# Substitutions in a nanobody modelled against a GIY-YIG domain protein

The target was a bacterial GIY-YIG domain-containing protein: MDKKHFVYILKTERNTLYCGYTDDVEKRFQQHLEGKGAKYTKANKPTQIVYTKEFETKSEALKEEYRIKHKLKREQKLKLINEYQKNSRH

The starting nanobody, numbered sequentially along its chain, was: EVQLLESGGGEVQPGGSLRLSCAASGFTESVKSASWYRQAPGKQREWVSVIYYSGTIDYAESVKGRFTISRDNAKNTLYLQMSSLRAEDTAVYYCVRILAPKYAGLLLFTVYWGQGTLVTVKP

Folding the sequences together gives this model.
């Protein structure tokens, strides 16, 4: 496997959520800190990565990114985040 | 509970100097890095300098040789000594701390931002 594919959700200082795709979560988060990641996070400082999901292919990751961005309401995104954080703690 | 408070901003003539301070309180987790960022009116937020837990230091090219980052671990305070100031250095300067992830294997980075301190270099 030459490359990993992630969908992530970050939280901003205004407690808003932004969903994106990357092959390197730490590098992408640094770009957001520098205001280079997206228009939204340029205006709203990021404070935390709250969700990640790894996929075998870029196509699968982009389909999920689209679904999270465009098909889920805030409450549904919060449910994903909560389930992710619960499962990670065991 | 974690608070970062910047101070030391103000107005200065070109070629002048200022020392910014950032006092931190309320940390319960390990600090991975401490940084300065700045944002000029109408511009993108820009990374300025970082000091890592290890003591490794790095600077943005635009400030190398003019700015010095340092810390006082006993006072939990981060500093930025700014010299040879130019008009393009006018910005709100933010203190930033990145905490190490609490659980191994999780990518749950937490970043704390200060409120910012304004530096104005008069033309």
């Amino acid at each position: 496997m030459d490359k990993k594919h992630f969908v992530y959700i970050l939280k901003t200082e205004r407690n808003t959520l932004y969903c994106g795709y990357t092959d390197d979560v730490e590098k992408r988060f640094q770009q957001h800190l520098e205001g280079k990641g997206a228009k939204y996070t340029k205006a709203n400082k990021p404070t935390q990565i709250v969700y990640t999901k790894e996929f075998e292919t870029k196509s699968e990751a982009l389909k999920e990114e689209y679904r999270i961005k465009h098909k889920l309401k805030r409450e549904q995104k919060l449910k994903l985040i909560n389930e992710y954080q619960k499962n990670s703690r065991h | 509970e974690v608070q970062l408070l910047e101070s030391g901003g103000g107005e200065v003539q070109p070629g002048g100097s200022l020392r910014l301070s950032c006092a931190a309180s309320g940390f319960t987790e390990s600090v991975k890095s401490a940084s300065w960022y700045r944002q000029a009116p109408g511009k993108q937020r820009e990374w300025v300098s970082v000091i890592y837990y290890s003591g490794t230091i790095d600077y943005a090219e635009s400030v190398k040789g003019r700015f010095t980052i340092s810390r006082d671990n006993a006072k939990n305070t981060l500093y930025l000594q700014m010299s040879s100031l130019r008009a393009e250095d006018t910005a709100v300067y933010y203190c930033v701390r990145i905490l190490a992830p609490k659980y191994a294997g999780l990518l749950l980075f937490t970043v704390y931002w200060g409120q910012g301190t304004l530096v104005t270099v008069k033309p």

Every structure and binding outcome here is a prediction from a modelled interface, not a measurement.

## 1. K32Y and V111M

Binder Lys32, in CDR1, only grazed target Glu26. In CDR3, Val111 rested on target Phe29, Leu33 and Thr47 and shared a backbone hydrogen bond with Thr47. The variant was less likely to bind, by the model, and was dropped. It could not be placed reliably on the target, so no contacts explained the loss.

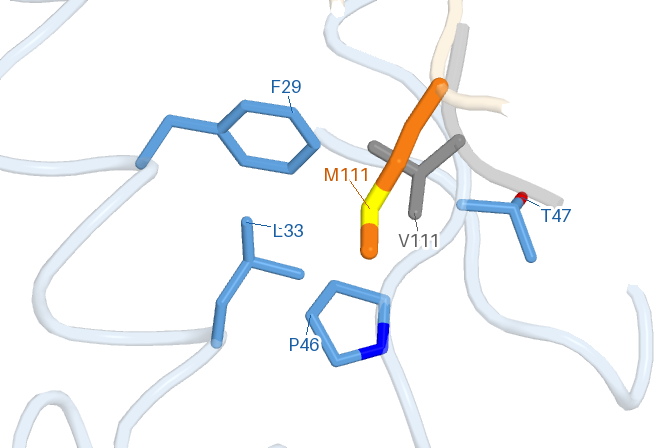
V111M beside target Phe29, Leu33, Pro46 and Thr47, with the old side chain gray, the new one orange and target residues blue. Throughout, dashed lines are the polar contacts of just the one model drawn; the text counts only contacts that most of the models share.

## 2. L106M

Leu106, in the binder's CDR3, lay against target Ser88. With methionine there, the predicted likelihood of binding was about the same, and the starting design remained the running best. Met106 kept that contact, and binder Leu107 reached target Phe6. One flexible nonpolar side chain apparently stood in for another.

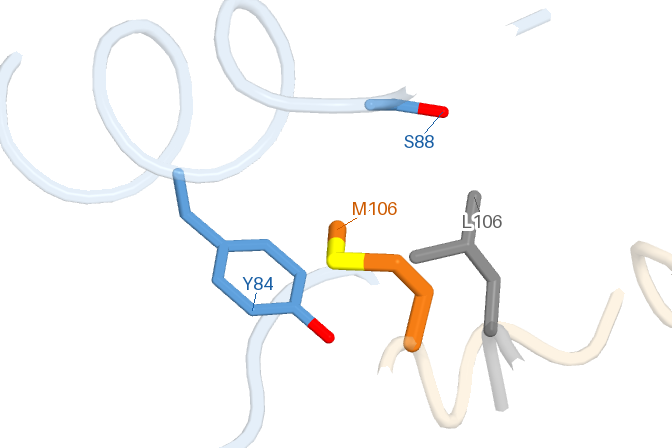
L106M beside target Tyr84 and Ser88.

## 3. L106H and V111G

Binder Leu106 touched target Ser88, while Val111 covered target Phe29, Leu33 and Thr47. The model found this variant about as likely to bind as the running best, and it was not kept. His106 contacted target Tyr84, Asn87 and Ser88, hydrogen-bonding to Tyr84 and the Ser88 backbone. Gly111 retained the backbone bond to target Thr47 but lost valine's packing. A gain and a loss may have cancelled.

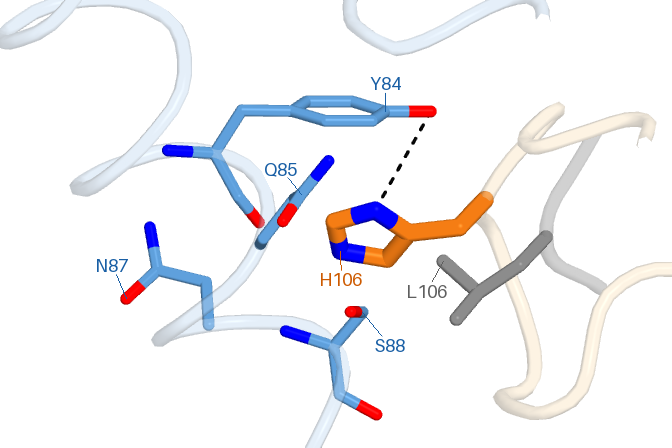
L106H beside target Tyr84, Gln85, Asn87 and Ser88.

## 4. F109K

Phe109, in CDR3, leaned on target Glu26 and Phe29 and paired its backbone with that of Ile49, in a target strand. Lysine left the modelled chance of binding essentially unchanged and was not adopted. Lys109 only brushed target Thr47 and Gln48, and binder Leu108 lost contact with target Tyr84. The contacts did not explain why these losses were tolerated.

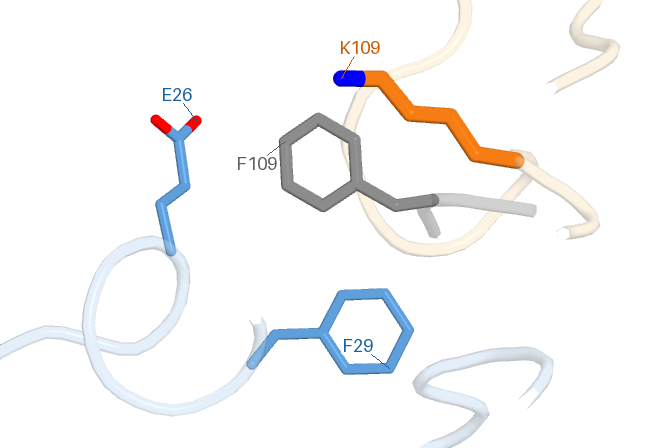
F109K with target Glu26 and Phe29.

## 5. K32H and L108E

Binder Lys32 had marginal contact with target Glu26, and Leu108, in CDR3, sat against target Val50 and Tyr84. Binding became less likely in the model, so the running best stood. No dependable bound structure emerged. A carboxylate would plausibly be costly on the largely nonpolar surface under Leu108, but its effect could not be separated from that of K32H.

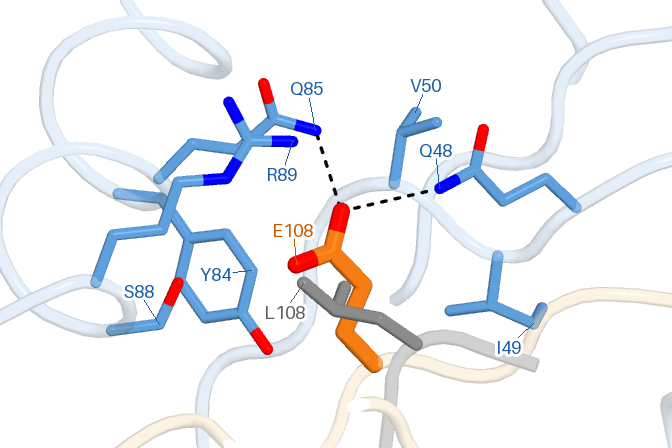
L108E among target residues including Val50, Tyr84 and Gln85.

## 6. F109L

Binder Phe109 lay on Glu26 and Phe29 of a target helix, with its backbone bonded to target Ile49. The leucine variant was far more likely to bind, by the model, and became the running best.

Leu109 preserved those contacts and added side-chain packing against Ile49. In CDR1, Lys32 settled against target Glu26, and Ser33 and Ser35 formed hydrogen bonds to target Gln30. In the framework, Gln44 left target Lys42, and Arg45 lost its bonds to the backbone of target His32 and Leu33. The smaller, branched side chain probably fitted better between helix and strand, letting CDR1 engage the helix.

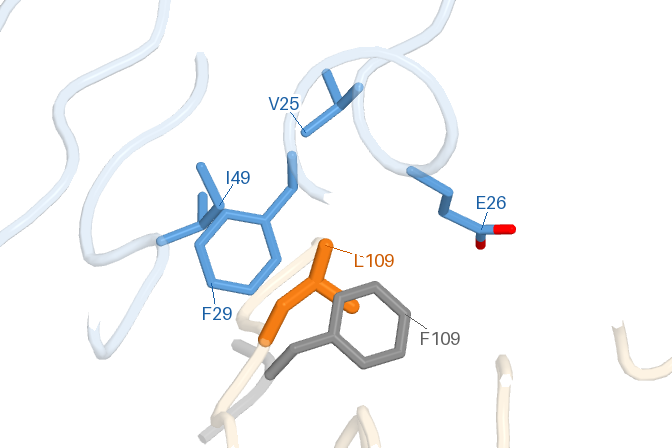
F109L beside target Val25, Glu26, Phe29 and Ile49.

## 7. Y103P and T110G

In CDR3, Tyr103 had no consistent target partner, whereas Thr110 touched and hydrogen-bonded to target Gln48. The model judged binding far less likely, and the pair was discarded. Pro103 likewise made no lasting contact, and Gly110 merely skimmed target Phe29, Thr47 and Gln48. Glycine may have loosened the segment paired with the target strand as well as removing the Gln48 bond, though proline could also have distorted the loop.

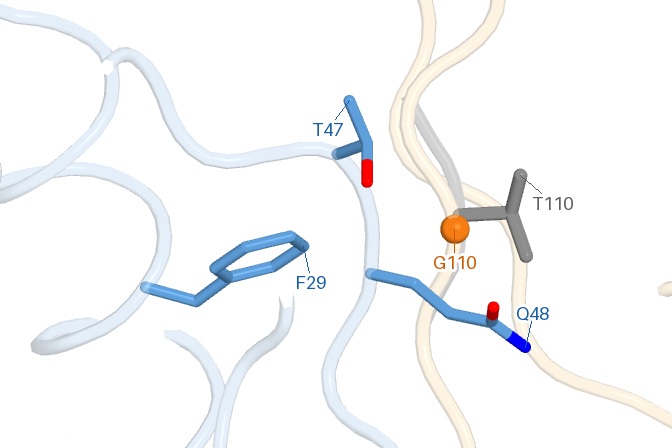
T110G beside target Phe29, Thr47 and Gln48.

## 8. L108Y

In the running best, Leu108 nestled against target Val50, Tyr84 and Gln85. Tyrosine lowered the predicted likelihood of binding and was not retained. Tyr108 still touched Val50 and Gln85 and gained a hydrogen bond to target Gln48, but it lost Tyr84. The new polar bond apparently did not compensate for leucine's fit between the target's strand and helix.

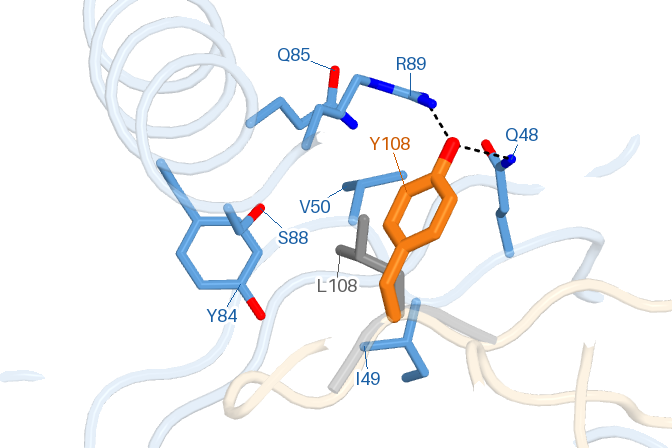
L108Y among target residues including Gln48, Val50, Tyr84 and Gln85.

## 9. V50K and L108S

The binder's Val50, in CDR2, lightly touched target Gln30, while Leu108 contacted the target's Val50, Tyr84 and Gln85. This variant was computed to be less likely to bind and was set aside. Lys50 hydrogen-bonded to Gln30, but binder Ser33 and Ser35 lost their bonds to it. Ser108 bonded to the backbone of target Ile49 without replacing leucine's packing. Either competition for Gln30 or the lost nonpolar contact could have been responsible.

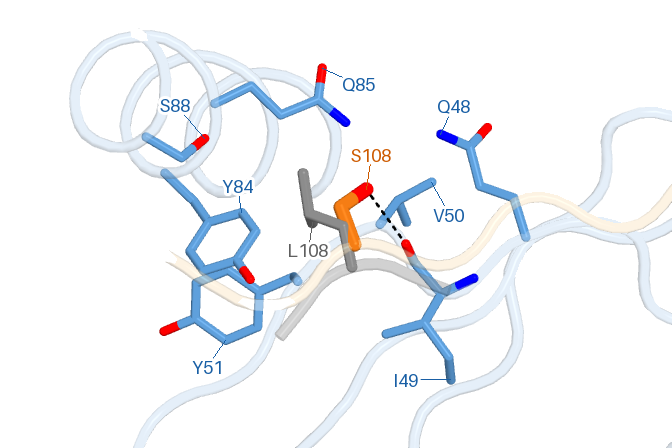
L108S among target residues including Ile49, Val50, Tyr84 and Gln85.

## 10. L109M and V111L

Binder Leu109 contacted target Glu26, Phe29 and Ile49, and Val111 contacted target Phe29, Leu33 and Thr47. Together the substitutions made binding less likely, by the model, and neither was kept. Both backbone bonds survived, and Met109 also reached target Val25. However, Leu111 lost Phe29, and binder Asp58 came close to the like-charged target Glu34. The longer side chains may have displaced the binder from a close fit.

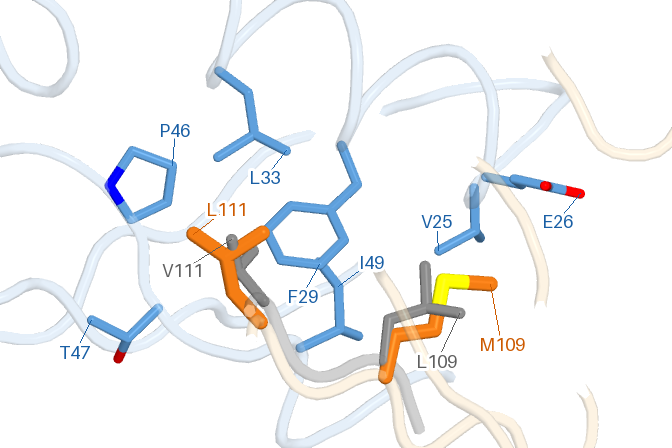
L109M and V111L with target residues including Val25, Phe29, Leu33 and Ile49.

## 11. L107R and L109K

Leu107, in CDR3, touched target Val25 and Thr52, and its backbone hydrogen-bonded to target Tyr84. Binder Leu109 sat on target Glu26, Phe29 and Ile49. The predicted chance of binding fell, leaving the running best in place.

The binder shifted on the target. Arg107 found no stable partner, and Lys109 traded leucine's packing and backbone bond for a salt bridge to Glu26, while binder Lys32 lost its own bridge to that residue. The charges thus seemed to relocate an existing ion pair at the expense of nonpolar contact.

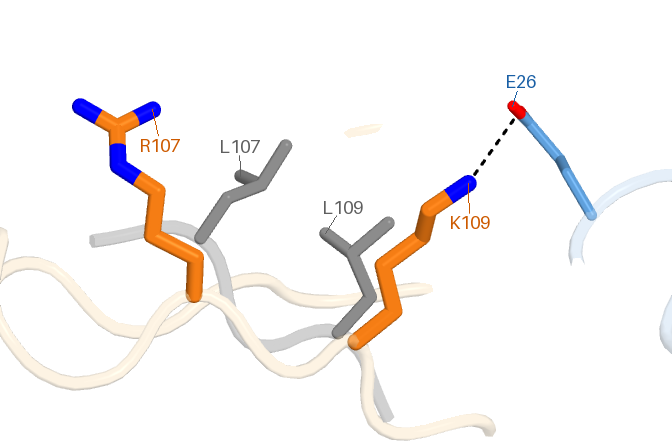
L107R and L109K with target Glu26, the old binder superimposed on the new pose.

## 12. G105Q

Gly105, in CDR3, made no persistent contact with the target. Binding was about equally likely with glutamine, according to the model, and the variant was not adopted. Gln105 just reached target Asn87, and binder Tyr103 gained contact with target Ser88. The position appeared peripheral enough to accept a larger polar side chain.

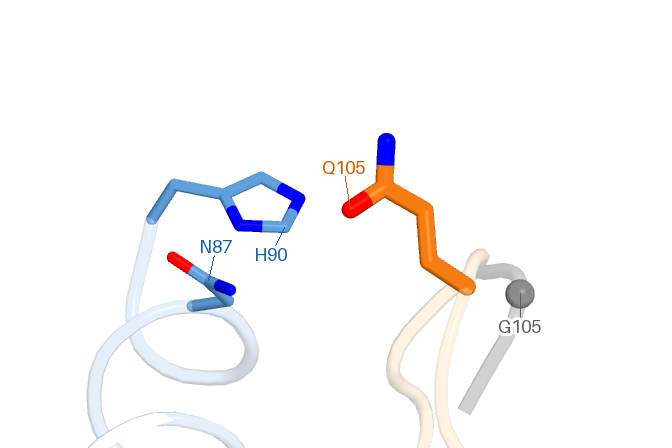
G105Q with target Asn87 and His90.

## 13. T110S

Binder Thr110 both lay against target Gln48 and hydrogen-bonded to it. Serine made little difference to the modelled likelihood of binding, and threonine stayed. Ser110 kept the hydrogen bond without the packing, suggesting that threonine's methyl group contributed little.

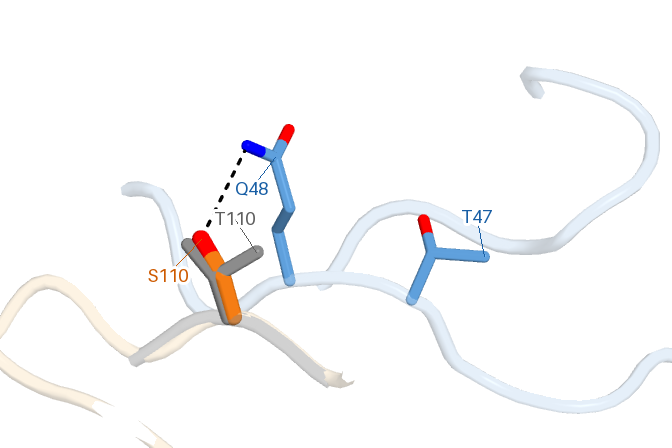
T110S beside target Thr47 and Gln48.

## 14. V111A

Binder Val111 rested on target Phe29, Leu33 and Thr47. The alanine variant was less likely to bind in the model and was dropped. Ala111 kept Phe29, Leu33 and the backbone bond but no longer packed against Thr47. Binder Ser35 also lost target Gln30, and Leu108 lost target Gln85. Alanine probably underfilled the site. Glycine had been tolerated here, but alongside L106H and before F109L rearranged the interface.

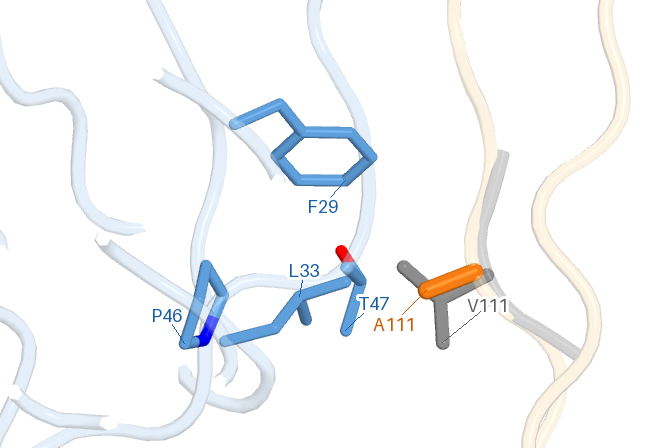
V111A beside target Phe29, Leu33, Pro46 and Thr47.

## 15. S35A and L106F

Binder Ser35 hydrogen-bonded to target Gln30, and Leu106 lay on target Tyr84 and Ser88. The model rated this variant less likely to bind, and it was not carried forward. Ala35 scarcely reached Gln30, whereas Phe106 kept leucine's partners and added target Asn87. Binder Tyr52 gained a hydrogen bond to target Glu34, and Asp58 a salt bridge to target Lys36. Losing the serine hydroxyl may have outweighed these gains, although a cost from the phenyl ring could not be excluded.

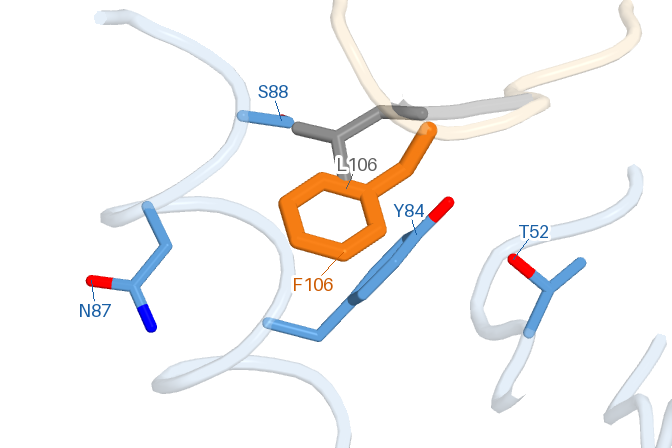
L106F beside target Thr52, Tyr84, Asn87 and Ser88.

## 16. V111Y

Binder Val111 occupied the space between the target's helical Phe29 and Leu33 and its strand residue Thr47. With tyrosine, the design was far less likely to bind, by the model, and valine was retained. The prediction yielded no trustworthy arrangement of the complex. The ring was presumably too large for a site where backbone pairing held the chains close.

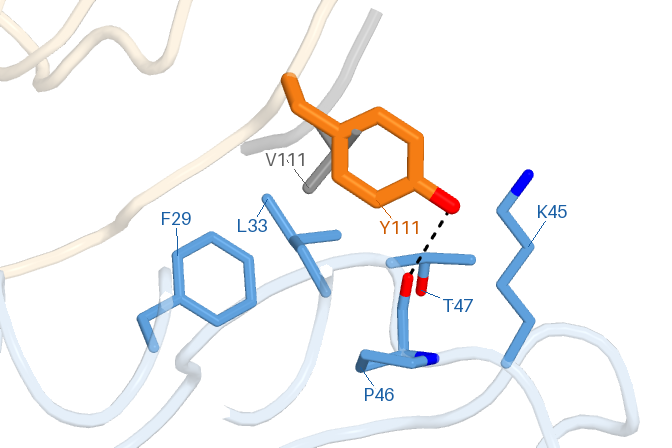
V111Y with target Phe29, Leu33, Lys45, Pro46 and Thr47.

## 17. S33T and G105Q

Binder Ser33 hydrogen-bonded to target Gln30, while Gly105 had no regular partner. The variant was more likely to bind, by the model, and both substitutions entered the running best. Thr33 kept the hydrogen bond and added packing against Gln30, which binder Val50 now also pressed against. Gln105 made no sustained contact. Because G105Q alone had changed little, the gain probably came from threonine, whose methyl group added contact surface while preserving the hydroxyl.

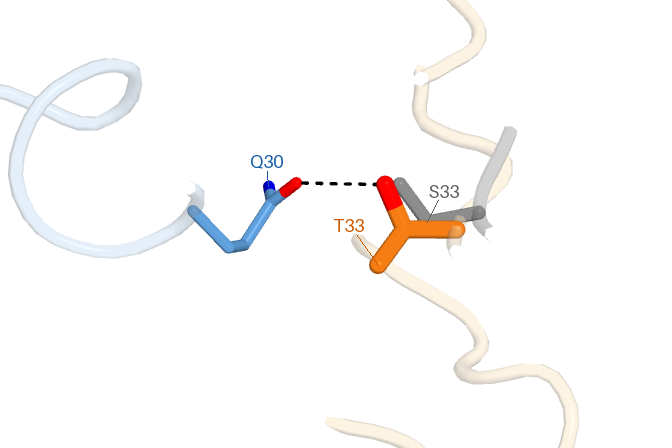
S33T beside target Gln30.

## The resulting design and what the predictions favored

The overall best design carried S33T, G105Q and F109L. By the model, it was far more likely to bind than the starting nanobody, although confidence in its interface was only moderate.

Its sequence was: EVQLLESGGGEVQPGGSLRLSCAASGFTESVKTASWYRQAPGKQREWVSVIYYSGTIDYAESVKGRFTISRDNAKNTLYLQMSSLRAEDTAVYYCVRILAPKYAQLLLLTVYWGQGTLVTVKP

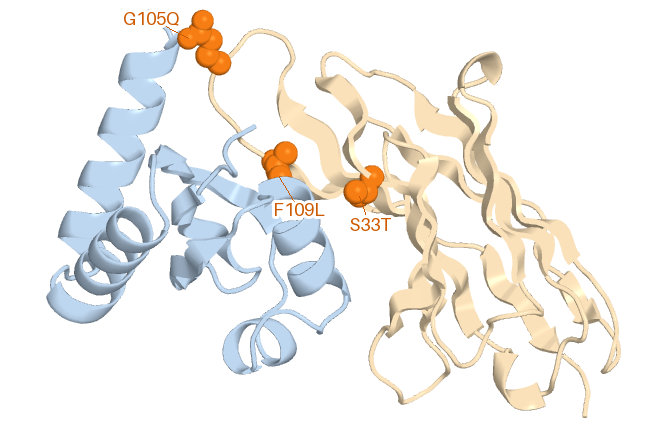
The whole final complex, with the target pale blue, the binder pale orange and the side chains from S33T, G105Q and F109L as orange spheres.

The predictions favored an interface carried by binder residues 106 to 111, with the backbones of 109 and 111 paired to target Ile49 and Thr47. Modestly sized aliphatic side chains suited this stretch: Leu108 against target Val50 and Tyr84, Leu109 against target Phe29 and Ile49, and Val111 against target Phe29 and Leu33. At binder position 110, either threonine or serine supplied the hydrogen bond to target Gln48. Position 105 accepted glutamine, and 106 accepted methionine in the starting design.

Around target Gln30, the model preferred small hydroxyl-bearing residues in CDR1, Thr33 and Ser35, supported by packing from binder Val50, Tyr52 and Ile98. Nearby, binder Lys32 formed a salt bridge with target Glu26, and framework Tyr37 and Trp47 lay over target Leu33 and Glu34.

The predictions argued against the aromatic residues tried at binder positions 108, 109 and 111, and against trimming Val111 to alanine. Less certainly, since these substitutions came in pairs, they disfavored charged or small polar replacements for the leucines at 107 to 109, replacement of Lys32, and removal of the hydroxyl at 35 or 110. Added hydrogen bonds or salt bridges brought no predicted benefit in variants that gave up close nonpolar packing in CDR3.